Engineer: Which surface of the target is the binder meant to cover?

Analyst: A mostly helical face, bordered by strands and loops, on a sequence from ATP-dependent helicase/nuclease subunit A of Pseudomonadota. Every structure and every change in binding here comes from computation, not measurement.

Engineer: The target sequence is: MTGALPGPSSVAINGRIDRLVVTPDRVLVIDYKTNRPAPDALDRVDPAYVLQAAVYVAVLKRLYPDRPVEAALVWTDGPKLMPIPQAMLDAALANS

The starting design, an 86-residue minibinder, is: ERFRYVEKAKKALAEEGDPEEVVEAFKRNFEKAYEEDPEEVPLFLLLFLQFAERYGDKGRELLEYLSKYFPDDEVFAIIERLFLRQ

Co-folded model of the target and the binder:
Amino acid sequence: MTGALPGPSSVAINGRIDRLVVTPDRVLVIDYKTNRPAPDALDRVDPAYVLQAAVYVAVLKRLYPDRPVEAALVWTDGPKLMPIPQAMLDAALANS
Amino acid sequence: ERFRYVEKAKKALAEEGDPEEVVEAFKRNFEKAYEEDPEEVPLFLLLFLQFAERYGDKGRELLEYLSKYFPDDEVFAIIERLFLRQ
Repeated sequence: MTGALPGPSSVAINGRIDRLVVTPDRVLVIDYKTNRPAPDALDRVDPAYVLQAAVYVAVLKRLYPDRPVEAALVWTDGPKLMPIPQAMLDAALANS
Repeated sequence: ERFRYVEKAKKALAEEGDPEEVVEAFKRNFEKAYEEDPEEVPLFLLLFLQFAERYGDKGRELLEYLSKYFPDDEVFAIIERLFLRQ
């Protein structure tokens, strides 16, 4: 895997959901974050970012009920890819 | 009072009152969340889907209202396409 992160000009940097990949096999929500330093583990991530992702995953599951819907954060500092486990997304919604 | 504005909007929807009153409660609480507690804002998308299932045509009005608050949001764009077009 030689890929770099997508170029900065195509992505909103303010914490909104920046990339949505919809294929017959799955839906993937990707959100680019520019925080410095990037967190080194999921439990160091701002809970608001996890909640936002959880809401969008829940919305997308209603819209695409027949395929998995997943989320990840991509920190431009690094870069670093950080998938968010479904259990963590579920917990964020349950605690809301 | 965590997420107090979305909770107020949820209560108005659950009480099944006059659709106009529910729409006004949604809008009022959404604007307060937008101004005072932005973490609640995405939760209103989930609430919107419940509202649209129940009230149909009033959902269209509310969706158009919300569109100005979610510029360049790809998920919202999908909701718009599915809800506003035949």

Each round is compared with the incumbent, the best design so far. Initially that is the starting design, which the predictions cannot place reliably on the target. Round one is Arg2His/Phe3Tyr, in the binder's opening loop, where neither residue has a known partner. What happens?

Analyst: Predicted binding is unchanged, and the starting design stays. The variant's placement is just as uncertain, so there are no contacts to interpret.

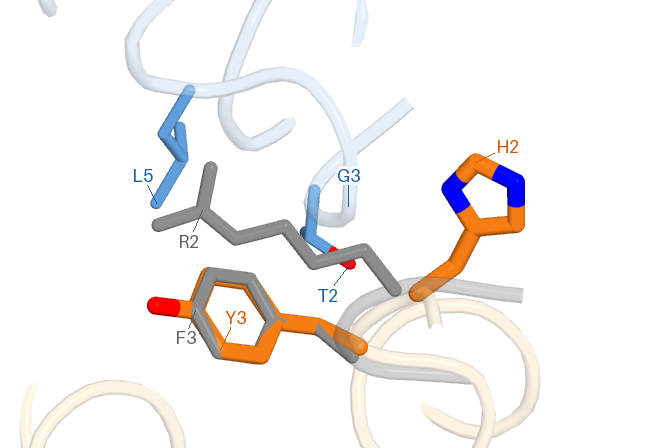
Arg2His/Phe3Tyr near target Thr2, Gly3 and Leu5, with the old binder laid onto the new pose; old side chains are gray, new ones orange and target residues blue. The close-ups each come from a single predicted structure, whose polar contacts are dashed; the text counts only contacts that most of the models share.

Engineer: Round two is Pro42His, in the binder's third helix, again with no established contacts.

Analyst: It ranks worse and is dropped. Histidine is larger and more polar than proline, but with neither design docked convincingly, the cause is unclear.

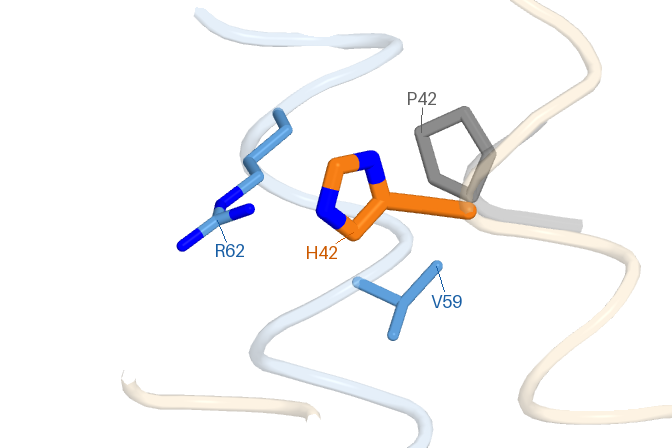
Pro42His near target Val59 and Arg62, with the old binder laid onto the new pose.

Engineer: What about Ile78Glu in round three? This isoleucine, in the binder's fifth helix, has no assignable partner either.

Analyst: It ranks far better and becomes the incumbent, now with a defined pose. Glu78 lies against target Leu20 and Tyr64 and hydrogen-bonds to that tyrosine. Glutamate can pack with its carbon stem while its tip accepts a hydrogen bond, which isoleucine cannot do. That may favor one orientation over the alternatives.

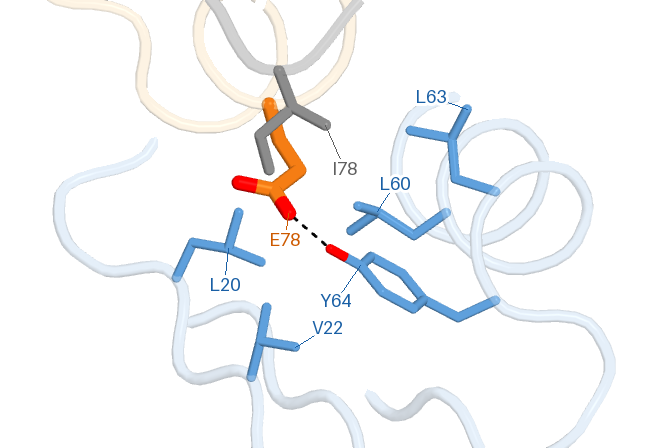
Ile78Glu among target Leu20, Val22, Leu60, Leu63 and Tyr64.

Engineer: Round four changes the binder's next residue with Ile79Tyr. The isoleucine rests on target Val59.

Analyst: Predicted binding is greatly reduced, so Ile79 stays. Tyrosine reaches target Leu63 as well as Val59, and binder Leu43 picks up target Leu51, but binder Arg81 loses its hydrogen bond to target Tyr64. The ring may be too bulky to let the fifth helix sit as before.

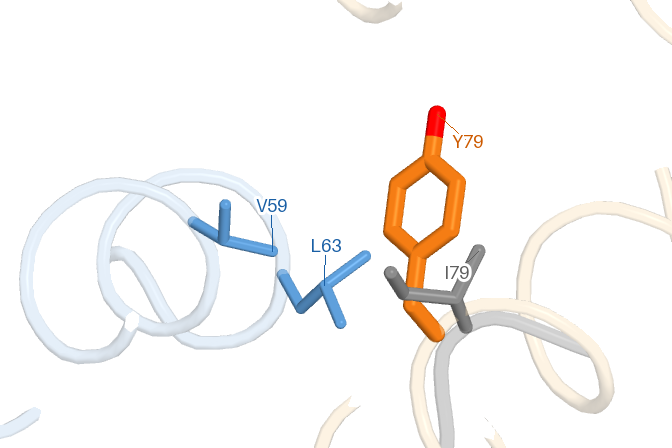
Ile79Tyr beside target Val59 and Leu63.

Engineer: Round five is Pro42Glu. In the incumbent, this proline sits against target Gln52 and Val55.

Analyst: The variant is predicted to bind far more weakly and is discarded. It no longer docks reliably. With histidine also unfavorable, I infer that the position suits a compact, nonpolar residue. Proline may also help start the third helix.

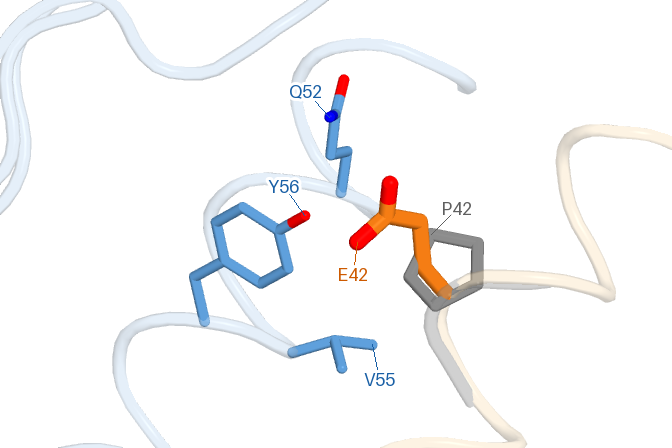
Pro42Glu near target Gln52, Val55 and Tyr56, with the variant laid onto the earlier design's pose.

Engineer: In round six, Arg2Ile replaces a binder arginine that hydrogen-bonds to the backbone of target Asn95.

Analyst: That is predicted to be strongly deleterious, and Arg2 is kept. The pose becomes uncertain. Isoleucine's side chain cannot donate a hydrogen bond, so an anchor near the target's C-terminus may be lost.

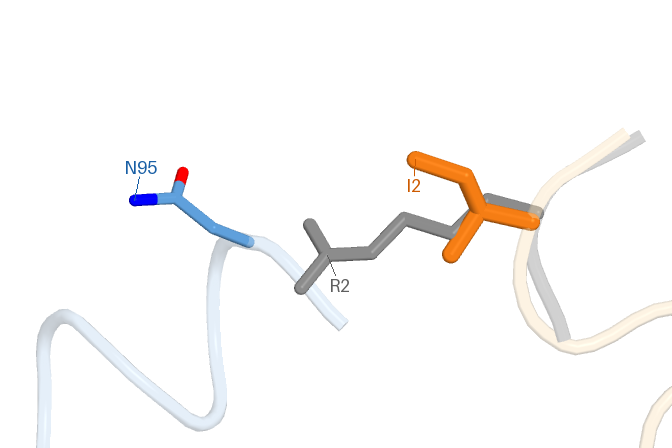
Arg2Ile near target Asn95, with the variant laid onto the earlier design's pose.

Engineer: Round seven is Glu39Asn, in the binder's third helix. The glutamate leans on target Ala48 and Leu51.

Analyst: The substitution is predicted to be neutral, leaving the incumbent in place. The shorter asparagine only grazes those residues, which suggests that this packing and the negative charge contribute little.

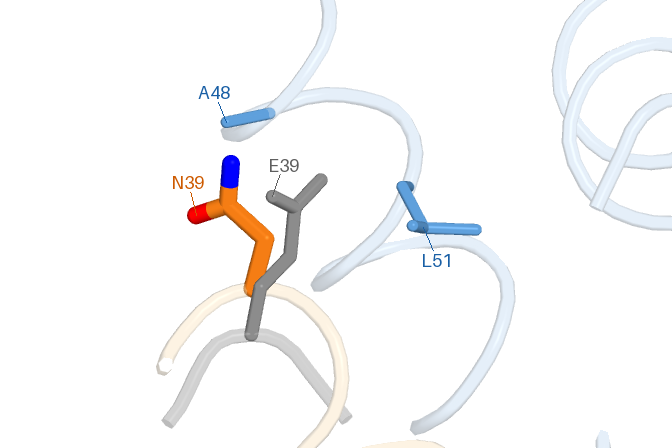
Glu39Asn beside target Ala48 and Leu51.

Engineer: Round eight combines Leu46Tyr/Glu53Lys in the same helix. Binder Leu46 covers target Val55, Ala58 and Val59, while binder Glu53 forms a salt bridge with target Arg62.

Analyst: The pair ranks far worse and is rejected. The binder shifts, Tyr46 meets target Ala58, Val59 and Arg62 but leaves Val55, and Lys53 has no lasting partner. Crowding and charge reversal are both plausible causes, and this round cannot separate them.

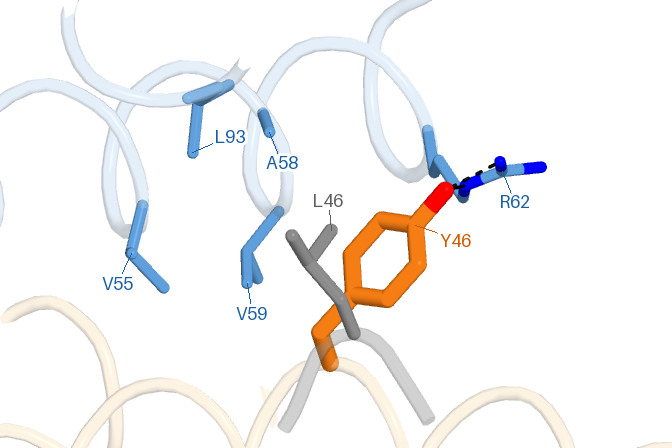
Leu46Tyr among target Val55, Ala58, Val59, Arg62 and Leu93.

Engineer: And Phe70Tyr, in round nine? The phenylalanine, in a binder loop, just brushes target Tyr56.

Analyst: Predicted binding is reduced, so Phe70 remains. Tyrosine makes the same glancing contact, and binder Leu43 gains one with target Ser96. These contacts do not explain the decline.

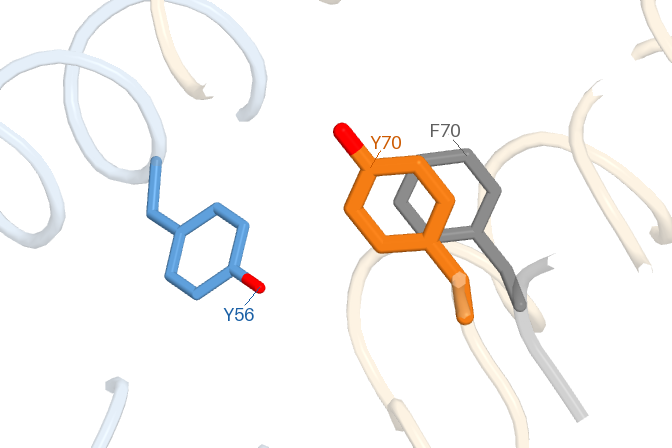
Phe70Tyr near target Tyr56.

Engineer: Round ten is Asp72Glu/Glu74Phe. Binder Asp72, in that loop, has no stable partner. Binder Glu74, in the fifth helix, lies on target Arg19 and hydrogen-bonds to the backbone of target Leu20.

Analyst: It ranks about level with the incumbent, which stays. In a shifted pose, Glu72 skims target Asn14 and Arg16, Phe74 lies on target Asp18 and Arg19, and binder Leu43 reaches target Ser96. The new packing may offset the lost hydrogen bond, though the two substitutions could also mask each other.

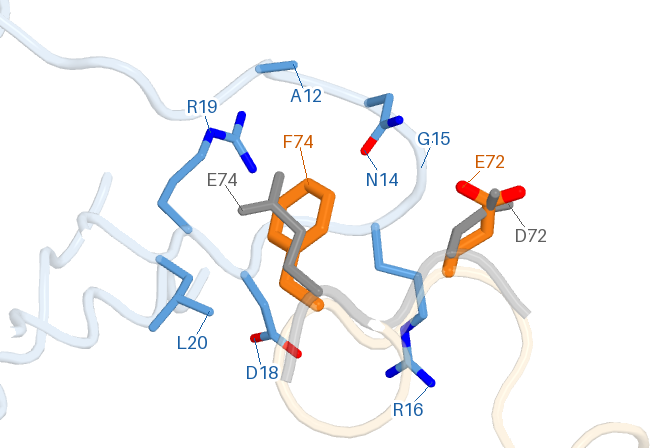
Asp72Glu/Glu74Phe near target Asn14, Arg16, Asp18, Arg19 and Leu20.

Engineer: Round eleven is Glu53Arg/Phe70Tyr, changing the binder's salt-bridge partner for target Arg62 and its light contact with target Tyr56.

Analyst: Predicted binding is sharply reduced, and neither is kept. Arg53 finds no steady partner, and Tyr70 still only brushes target Tyr56. The pose moves, with binder Leu49 leaving target Arg62 and binder Leu43 gaining target Leu51 and Ser96. Phe70Tyr alone costs less, so placing a positive charge opposite target Arg62 probably adds to the damage.

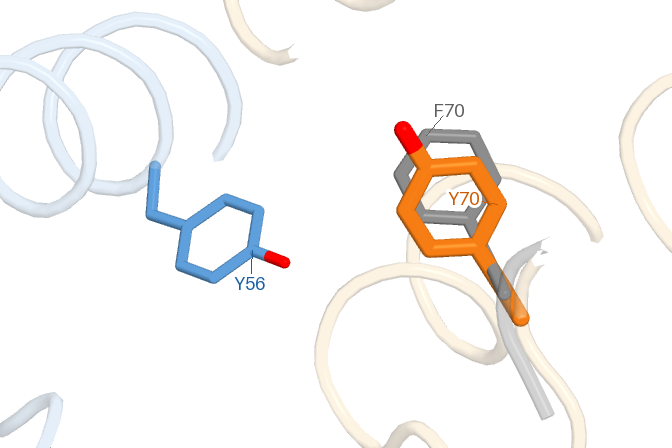
Phe70Tyr near target Tyr56, with the old binder laid onto the new pose.

Engineer: Round twelve tries Arg2Lys, at the binder residue bonded to the backbone of target Asn95.

Analyst: This variant is predicted to bind more weakly, so arginine stays. The pose shifts, and lysine makes only marginal contact with Asn95. Charge alone seems insufficient. Arginine's reach and broad hydrogen-bonding tip, which both lysine and isoleucine lack, may be what matters in this pose.

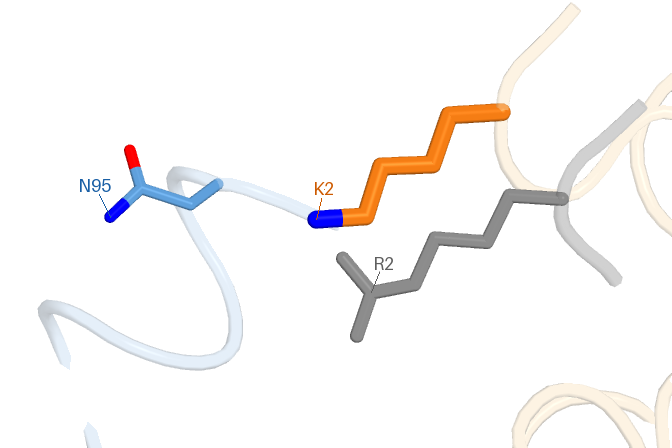
Arg2Lys beside target Asn95.

Engineer: Round thirteen is Leu46His by itself, replacing the binder leucine over target Val55, Ala58 and Val59.

Analyst: It is predicted to be highly deleterious and is dropped. Histidine keeps only target Val59. A flat, polar ring probably fits this hydrophobic patch less well than branched leucine, which could apply to the earlier tyrosine too.

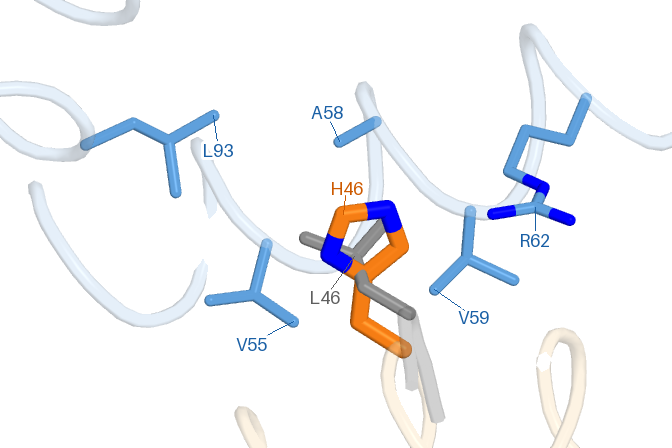
Leu46His among target Val55, Ala58, Val59, Arg62 and Leu93.

Engineer: In round fourteen, Glu39Ile alters the binder's contact with target Ala48 and Leu51. How does it compare?

Analyst: It ranks worse, and Glu39 stays. Isoleucine touches the same residues, so the contacts offer no explanation. Since asparagine is tolerated, this position may simply prefer a polar side chain.

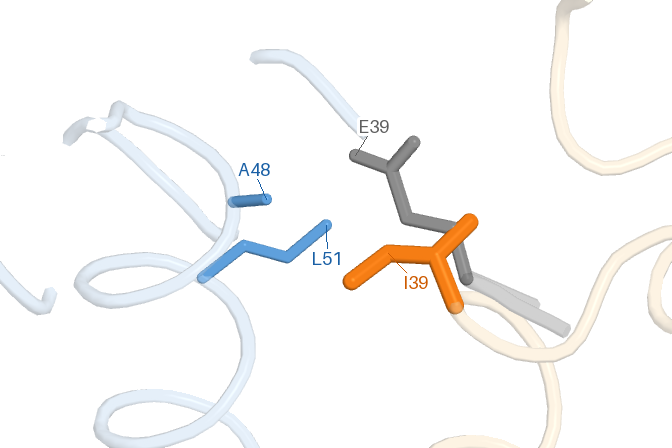
Glu39Ile beside target Ala48 and Leu51.

Engineer: Round fifteen is Leu46Glu/Leu49Phe. Binder Leu46 covers target Val55, Ala58 and Val59, and binder Leu49, a turn along, meets target Val59 and Arg62.

Analyst: The combination is predicted to bind much more weakly and is discarded. No dependable pose remains. Burying a charge on the hydrophobic patch is a likely cause, consistent with the other replacements of Leu46, but the phenylalanine's share is unknown.

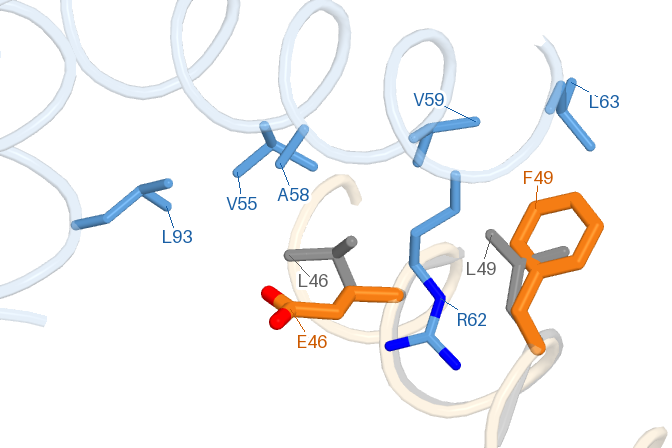
Leu46Glu/Leu49Phe near target Val55, Ala58, Val59 and Arg62, with the variant laid onto the earlier design's pose.

Engineer: Round sixteen is Glu7Lys, in the binder's first helix. The glutamate has no persistent contact with the target.

Analyst: Predicted binding is improved, and the new incumbent carries Lys7 alongside Glu78. Lysine has no persistent contact either. Binder Leu43 gains target Ser96, but that also happens in variants that rank worse, so it is a poor explanation. An indirect effect on the binder's fold or overall charge is possible.

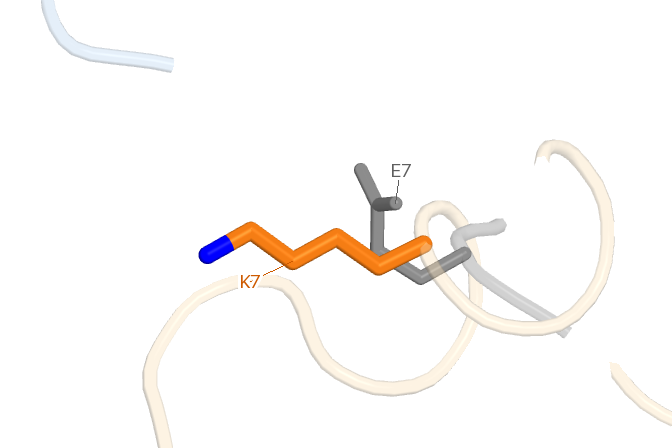
Glu7Lys, with no target residue close enough to be drawn.

Engineer: Round seventeen is Gln50Ser, in the binder's third helix, where glutamine lightly touches target Arg62.

Analyst: Predicted binding is essentially unchanged, so Gln50 is retained. Serine does hydrogen-bond to target Arg62. An exposed bond like this competes with water, which may be why it adds nothing apparent.

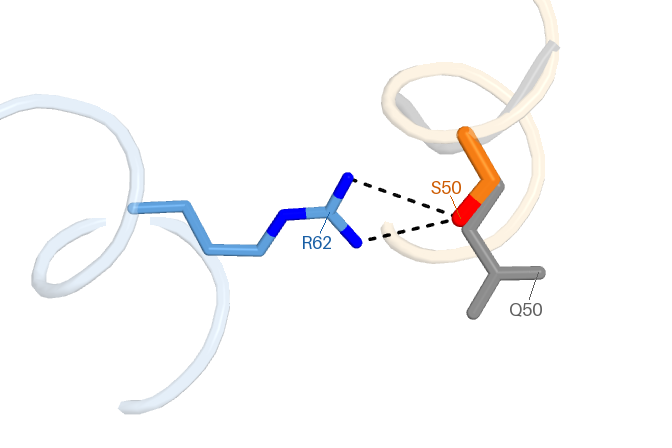
Gln50Ser beside target Arg62.

Engineer: Round eighteen changes two binder loops with Phe3Met/Asp73Tyr. Phe3 rests on target Leu51 and Ser96. Asp73 hydrogen-bonds to target Tyr56 but sits near target Asp18, which shares its charge.

Analyst: The pair ranks worse and is not carried forward. Met3 only grazes target Leu51, and Tyr73 only grazes target Asp18 and Tyr56. Binder Glu74 and Val75 gain backbone hydrogen bonds to target Asp18, while Val75 leaves target Leu60. Lost packing and the lost bond to Tyr56 may outweigh any relief from repulsion, but neither substitution can be singled out.

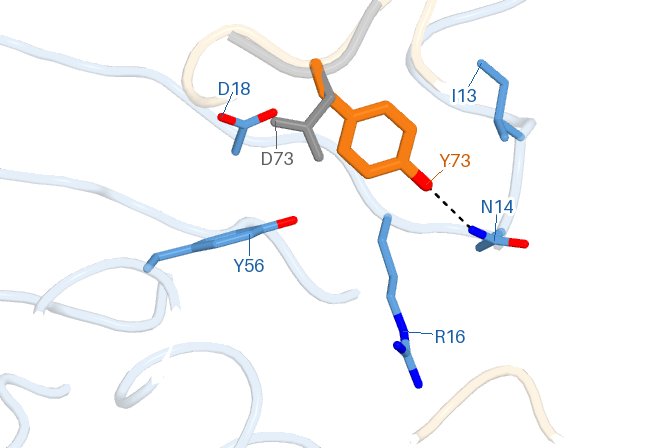
Asp73Tyr near target Asn14, Arg16, Asp18 and Tyr56.

Engineer: Round nineteen is Lys10Arg/Asp72Asn, in the binder's first helix and the loop before its fifth. Neither old residue holds a steady contact.

Analyst: Together they are predicted to be beneficial, and both join the incumbent. Arg10 hydrogen-bonds to the backbone of target Ser96, while Asn72 remains without a stable partner. Binder Leu43 gains target Leu51, and binder Glu39 loses target Ala48. The new bond may help, as may removing a negative charge from a loop near target Asp18, but the credit cannot be divided.

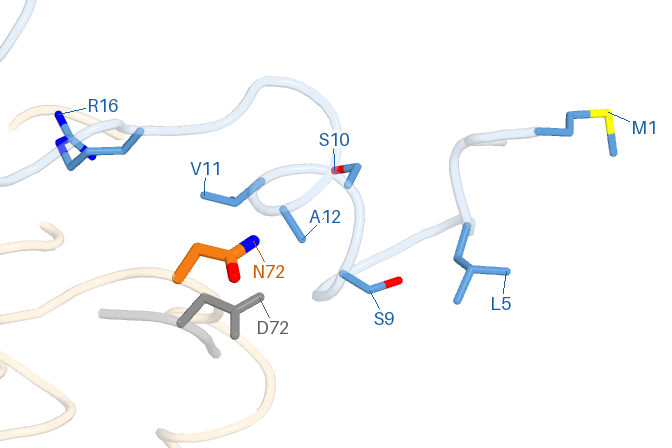
Asp72Asn near target Ser10, Val11, Ala12 and Arg16.

Engineer: Which design is best overall?

Analyst: The one carrying Glu7Lys/Lys10Arg/Asp72Asn/Ile78Glu. It ranks far better than the start, with a confidently predicted interface. Its sequence is: ERFRYVKKARKALAEEGDPEEVVEAFKRNFEKAYEEDPEEVPLFLLLFLQFAERYGDKGRELLEYLSKYFPNDEVFAEIERLFLRQ

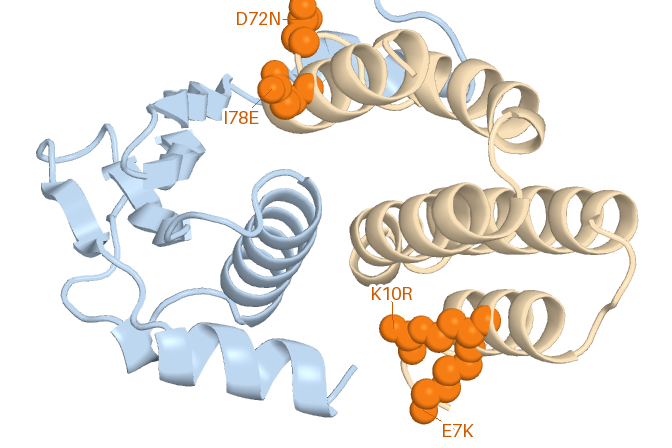
The whole final complex, with the target pale blue, the binder pale orange and the side chains that differ from the start as orange spheres.

Engineer: So what does this target want from a binder?

Analyst: The predictions favor a close-fitting hydrophobic center with specific polar contacts around it. Binder Pro42, Leu43, Leu45, Leu46 and Leu49 cover the target helix from Leu51 to Arg62, while binder Val75, Ile79 and Leu82 add packing on target Tyr56, Val59, Leu60, Leu63 and Tyr64. The tested preferences are for compact proline at binder position 42 and branched aliphatic side chains at 46 and 79.

Around that center, they favor glutamate at binder position 78 for target Tyr64, and an acidic residue at 53 for target Arg62. Near the target's C-terminus, the best design uses binder Phe3 for packing and Arg10 for a backbone hydrogen bond. Binder Arg2 is also worth keeping, although its bond to target Asn95 is not among the final contacts. Binder Tyr34, Tyr69 and Arg81 contribute contacts too, but are untested.

The predictions argue against polar or charged residues at binder positions 42 and 46, bulky rings at 46 and 79, a positive charge at 53, isoleucine at 39 and tyrosine at 70. They also caution against judging a substitution by its new contacts alone, since Ile79Tyr and Gln50Ser each add one without ranking better.